This site on the rubrerythrin diiron-binding domain-containing protein from Calditrichota poses two chemical problems at once. An extended stretch of chain offers backbone hydrogen bonds amid charged side chains, while the helix beside it mixes greasy and polar residues. A binder has to cover the hydrophobic parts without leaving polar groups stranded. The structures here are predictions, and every change in binding comes from a model that scores them, with nothing measured.

Target sequence: MSKLSPESLHALLMAMQNEQDTVQIYEHMLRHVTNPQARELLHRLIVEEHNHEQKIKERFFEGGGEMVEESKIIGMDEKFPDRGQIFHVELENCNVSELVNIAIESEQMNRDFYRSQEKRARHNEVKEIFKWLAEQEEIHISNLRNEYGSYLT

Starting binder sequence: MLEEIIEFLREFYPGLSDEDVEIIAEAVEEYLEENGFEFDEDAYAFVRYAVETPKGKKPVAVPVRRRRR

The predicted pose of the binder on its target:
């Protein structure tokens, strides 16, 4: 496989982060949900997001990417975060209705990002993975609405 | 190096406010200098950060190469 552009490699890293963030939302939802069918959906979504992350990671490394440091928290205040941050401490304080809305919004933002990256990509392999990711996010949105529709609105 | 990081963040993280871009770029530059990296927008190697700002933790990834003596 020929090397990807640095821009494409960066987009794949952003996609990896998006998938990891979505898993955190689902894990927080599991703290509140007791219905077995609803929990089974969340477990499946988590597995699917990990599979997505693995496929993205494979494309990144096959494209010549290197990850020197996976994650580092740096800044003026090491305590995380203020009330505007939606994926970390604030998730811990959310009820199920808030988490469902955050999950759907996250999947919609991811879908839109992936569609944009598909249009921008020059390599067919990158176009195809982003097209596939966008389709997967649409399926996840539908699954969440069907199972958790009573928490919406 | 700071200006290059700012330009990169504005291009690839357009949702960040001007204040957040400045805070993140300064934190990233300091980390790179302390750890022997250089920003290189054409590099294939990346360092990922979660930078604390007044508006919360902001994840970014920047292309880097290791500085050689």

The starting design, a 69-residue minibinder, lays its second strand along the target from Glu66 to Ile74. Each trial alters the template, meaning the best design so far. Changes are always in the binder, and the residues they touch are the target's.

The first trial is Ala50Leu. This strand alanine rests against Ile73 and pairs its backbone with Lys72 and Ile74. The change is predicted to diminish binding, and the model cannot place the variant reliably. Leucine may be too bulky where the two backbones must lie close.

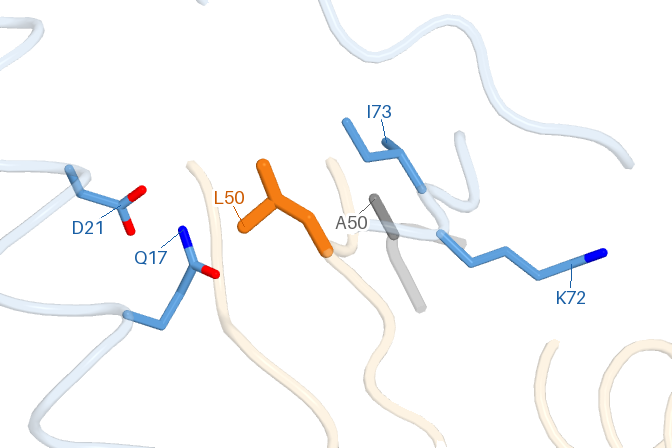
Ala50Leu near target Gln17, Asp21, Lys72 and Ile73, with the old side chain gray, the new one orange and target residues blue. Throughout, dashed lines are the polar contacts of just the one model drawn; a bond that most other predictions lack is treated as absent in the text.

Next, Phe12Tyr is combined with Tyr44His. Phe12, in the first helix, lies against Glu7 and His10. Tyr44, in a loop, covers Lys3, Pro6 and Leu9 and hydrogen-bonds to the backbone of Leu4 and Glu66. The pair is far inferior by the score. No dependable complex emerges, and this trial cannot apportion the blame.

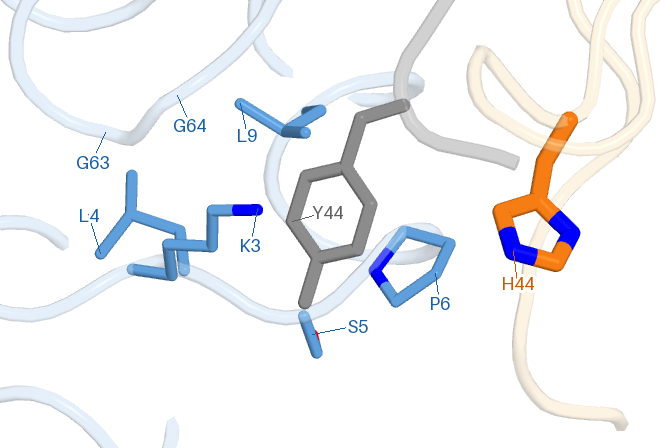
Tyr44His overlaid on the template's pose, near target Lys3, Leu4, Pro6 and Leu9.

Ala43Ser and Lys55Gly alter two loop residues: Ala43 only grazes Pro6, and Lys55 has no lasting partner. Together they are predicted to boost binding greatly, and this becomes the template. The new residues touch no more than the old, but binder Arg48 gains a backbone hydrogen bond with Ser71, and binder Tyr49 now meets Lys72. The loops may let the strand settle better, though neither change can be credited alone.

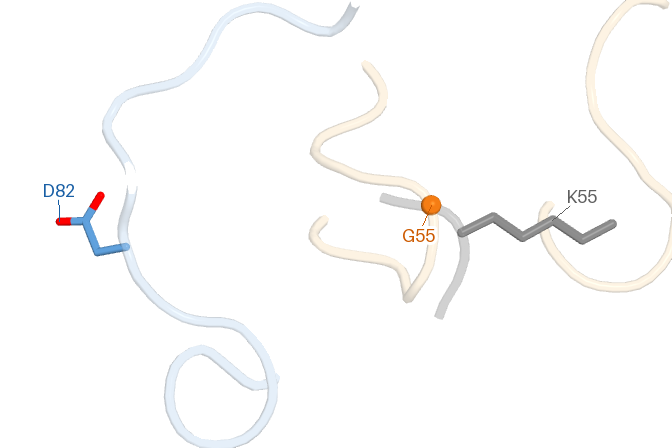
Lys55Gly with target Asp82.

Phe12Val comes with Tyr31Lys. Phe12 contacts Glu7 and His10, while Tyr31, in the second helix, hydrogen-bonds to Glu69 and leans on Lys72 and Ile74. The variant is less likely to bind, by the model. Valine touches His10 and Met14 but not Glu7, and the lysine keeps Ile74 while approaching the target's Lys72. Charge repulsion or the loss of either ring could outweigh the new hydrogen bonds from binder Asn35 and Tyr49 to Glu69.

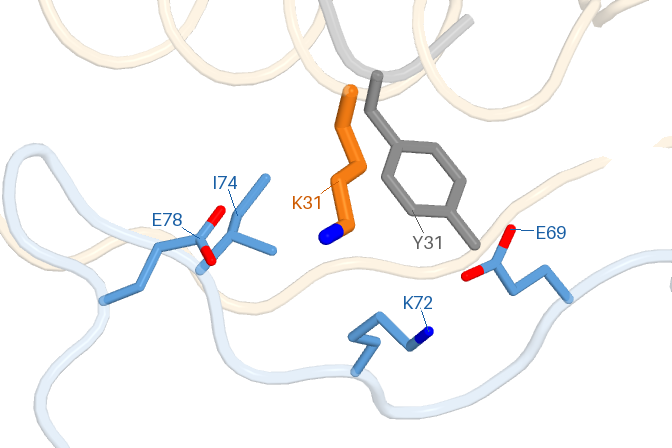
Tyr31Lys among target Glu69, Lys72, Ile74 and Glu78.

Tyr44His is then tried alone, replacing the ring that spans Lys3, Leu4, Pro6 and Leu9. The result is expected to be a much weaker binder, with no trustworthy placement. The smaller, more polar histidine probably neither covers this patch nor reaches the Leu4 backbone. This change could by itself account for the earlier result with Phe12Tyr.

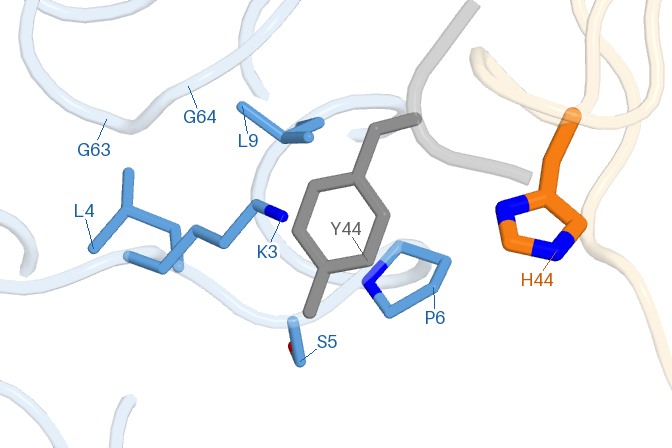
Tyr44His superposed on the template's pose, beside target Lys3, Leu4, Pro6 and Leu9.

Glu41Arg reverses the charge of a loop residue that just brushes Pro6. It is computed to be highly unfavorable. Arginine makes equally little contact, but elsewhere binder Val47 and Arg48 lose their hold on Glu69 and binder Tyr31 leaves Lys72, while binder Pro59 picks up Phe80. The effect seems indirect, and the local contacts do not explain it.

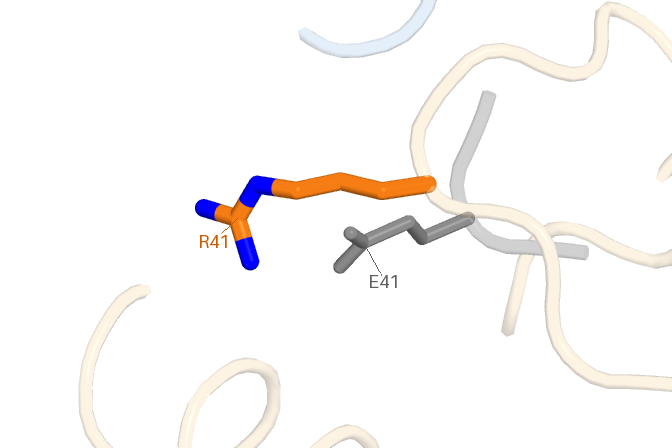
Glu41Arg, with no target residue near enough to draw.

Tyr49Phe removes the hydroxyl from a strand residue lying on Lys72 and Ile74. This design is superior by the score and takes over as the template. Phenylalanine keeps both contacts, although the hydrogen bonds from binder Tyr31 to Glu69 and binder Arg48 to Ser71 disappear. A plain ring plausibly suits the isoleucine and the lysine's hydrocarbon stem, with no hydroxyl to strip of water.

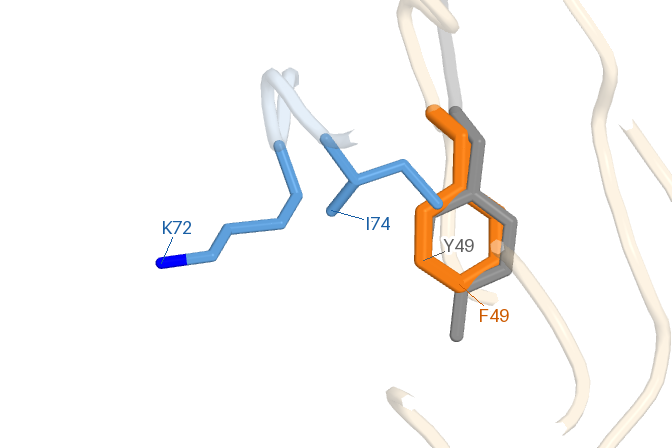
Tyr49Phe against target Lys72 and Ile74.

Phe46Pro replaces a ring nestled among Leu9, His10, Leu13 and Phe60, on a residue whose backbone pairs with Glu66 and Val68. The model predicts sharply diminished binding and finds no convincing arrangement. Proline lacks both the large ring and an amide hydrogen, so packing and strand pairing probably suffer together.

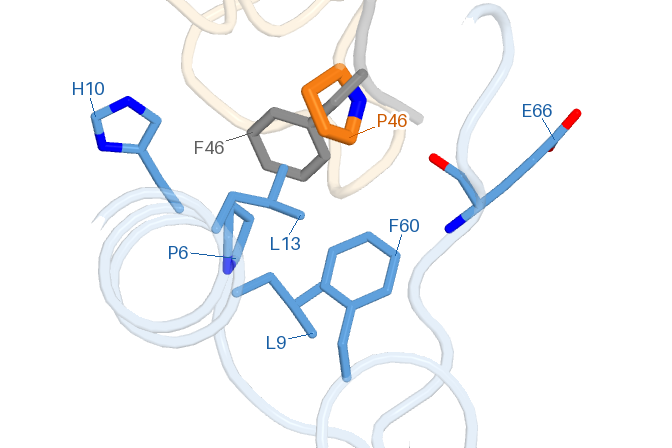
Phe46Pro laid onto the template's pose, near target Leu9, His10, Leu13, Phe60 and Glu66.

The following trial joins Phe46Tyr, in that same pocket, to Arg48Tyr. In this template Arg48 lies along Met16 and Met67, hydrogen-bonds to Gln17 and Gln20, forms a salt bridge with Glu70, and pairs its backbone with Glu69 and Lys72. By the model, the variant is far less likely to bind, and its position is uncertain. A buried hydroxyl at 46 or the loss of arginine's polar network could each be responsible.

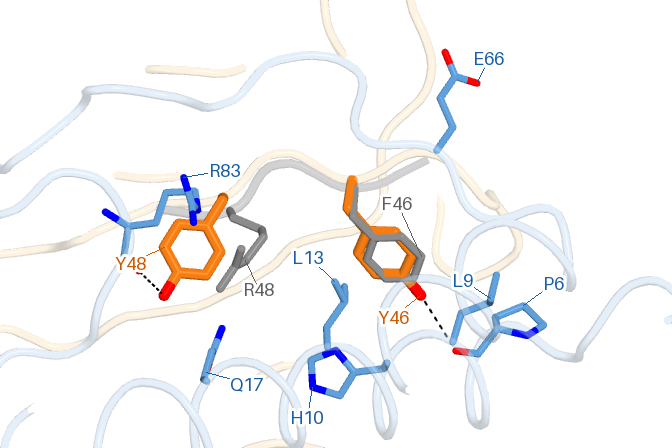
Phe46Tyr and Arg48Tyr, with target Leu9, His10, Leu13, Gln17 and Glu66.

Arg48His is paired with Val51Glu, replacing the arginine that links Gln17, Gln20 and Glu70 and a strand valine that touches Ile74. The combination is computed to be very unfavorable and yields no reliable complex. Histidine is shorter and mostly neutral, and glutamate brings a charge to a greasy contact, so either may hurt.

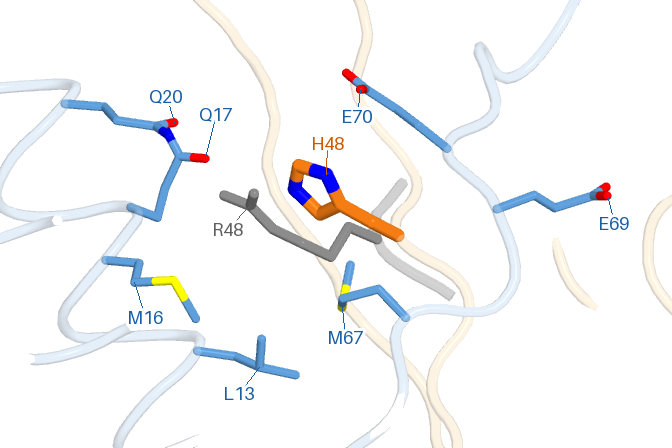
Arg48His near target Met16, Gln17, Gln20, Met67 and Glu70.

Tyr31Phe takes the hydroxyl off the helix residue resting on Lys72 and Ile74. A weaker binder is expected. The ring keeps both contacts, but binder Ala27, Arg48 and Phe49 lose their packing against Ile74, Glu70 and Lys72, respectively. Tyrosine may help position its neighbors, though it has no hydrogen bond to the target in this template to explain the preference.

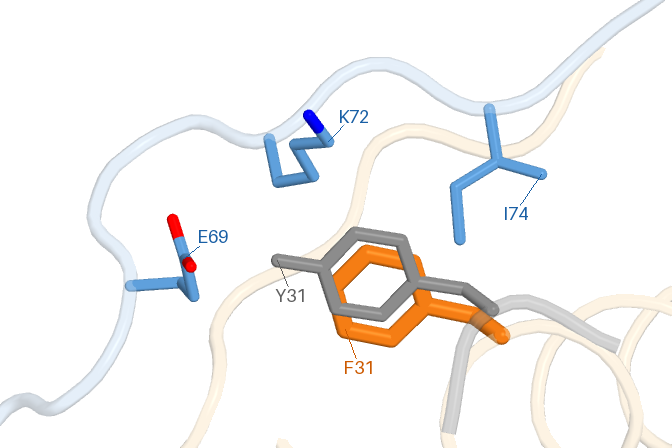
Tyr31Phe beside target Glu69, Lys72 and Ile74.

With Phe46Arg, a charged side chain replaces the ring held by Leu9, His10, Leu13 and Phe60. By the score it is greatly inferior, and the model settles on no clear binding mode. Burying a charge among these residues is likely costly; as with proline, the pocket loses its hydrophobic filling.

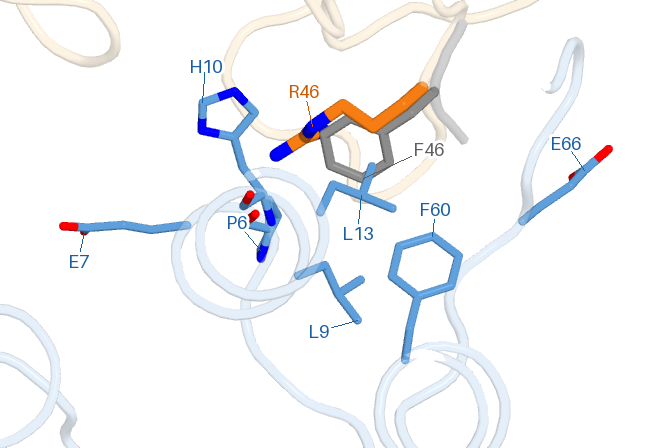
Phe46Arg overlaid on the template's pose, among target Leu9, His10, Leu13 and Phe60.

Tyr13Gln changes a loop residue that hydrogen-bonds to His10 and lies against both His10 and Met14. Binding is predicted to diminish greatly. Glutamine preserves those contacts, yet binder Phe12 slips off His10 and binder Val47 and Arg48 lose contacts with Glu69, despite some gains elsewhere. The rigid ring may brace the surrounding interface in a way a flexible amide cannot.

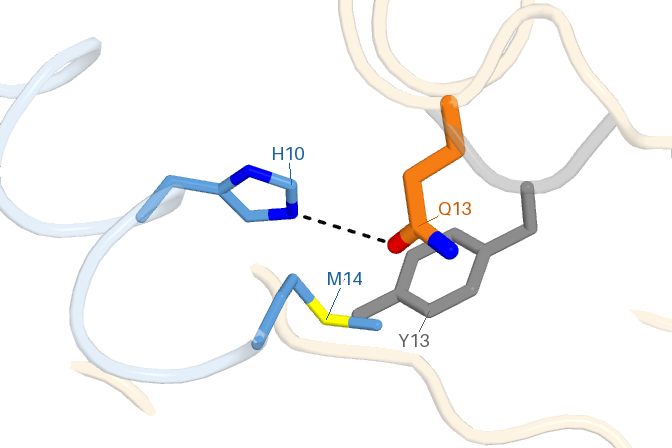
Tyr13Gln with target His10 and Met14.

Ala45Gly removes a strand methyl group that touches Glu66. Predicted binding is essentially unchanged, and the template keeps alanine. Glycine only skims Glu66 and Val68, while the hydrogen bonds from binder Tyr31 to Glu69 and binder Arg48 to Ser71 return. Either the methyl matters little or these gains offset its loss.

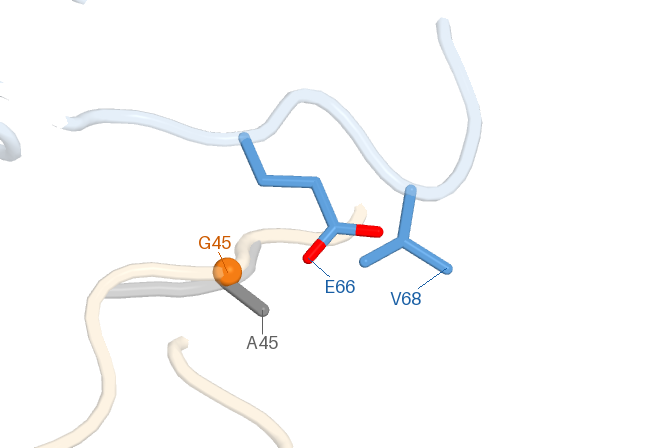
Ala45Gly next to target Glu66 and Val68.

Phe12Ile is tried with Thr53Ser, changing the ring on Glu7 and His10 and a loop residue with no persistent target contact. This variant is expected to be a far weaker binder and cannot be placed with confidence. A branched side chain may fit His10 less well than a flat ring, but the serine's share is unknown.

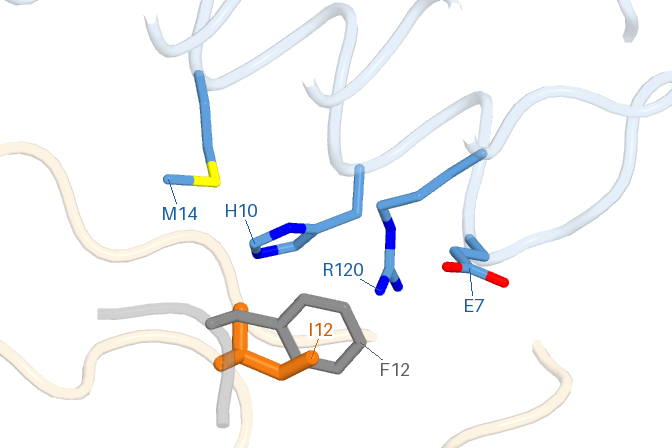
Phe12Ile near target Glu7, His10, Met14 and Arg120.

Ser43Thr accompanies Arg48Tyr. The serine hardly reaches Pro6, whereas the arginine engages Met16, Gln17, Gln20, Met67 and Glu70. The pair is computed to be strongly unfavorable, leaving no credible complex. Arginine's loss is the natural suspect, since every variant lacking it fares badly, but it is never changed alone.

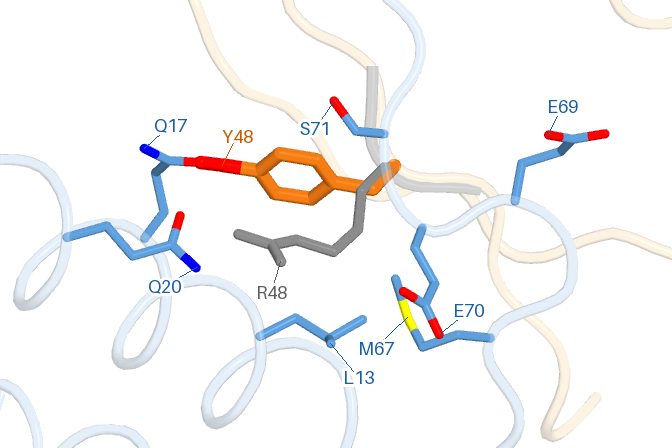
Arg48Tyr among target Gln17, Gln20, Met67, Glu69 and Glu70.

The best design overall carries Ala43Ser, Lys55Gly and Tyr49Phe. It is far superior to the start by the score, and its interface is predicted with confidence.

Final binder sequence: MLEEIIEFLREFYPGLSDEDVEIIAEAVEEYLEENGFEFDEDSYAFVRFAVETPGGKKPVAVPVRRRRR

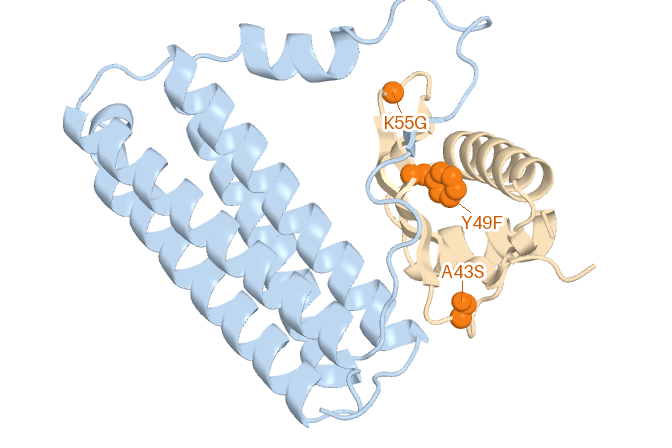
The final complex, with the target pale blue, the binder pale orange and side chains that differ from the start as orange spheres.

For this target, the predictions favor a binder strand paired with the backbone from Glu66 to Ile74. Along it, they favor phenylalanine at 46 for the pocket formed by the target's Leu9, Leu13 and Phe60, a small residue at 50, and phenylalanine over tyrosine at 49. Arginine at 48 appears well matched to the target's glutamines and Glu70, although that evidence comes from paired changes.

Around the strand, the model prefers binder tyrosines at 44, 13 and 31 and, less certainly, phenylalanine at 12. Ser43 and Gly55 are favored as a pair, and position 45 tolerates glycine. The predictions argue against proline or charge at 46, added bulk at 50, smaller polar replacements for Tyr13 or Tyr44, and arginine at 41, even though that position scarcely meets the target.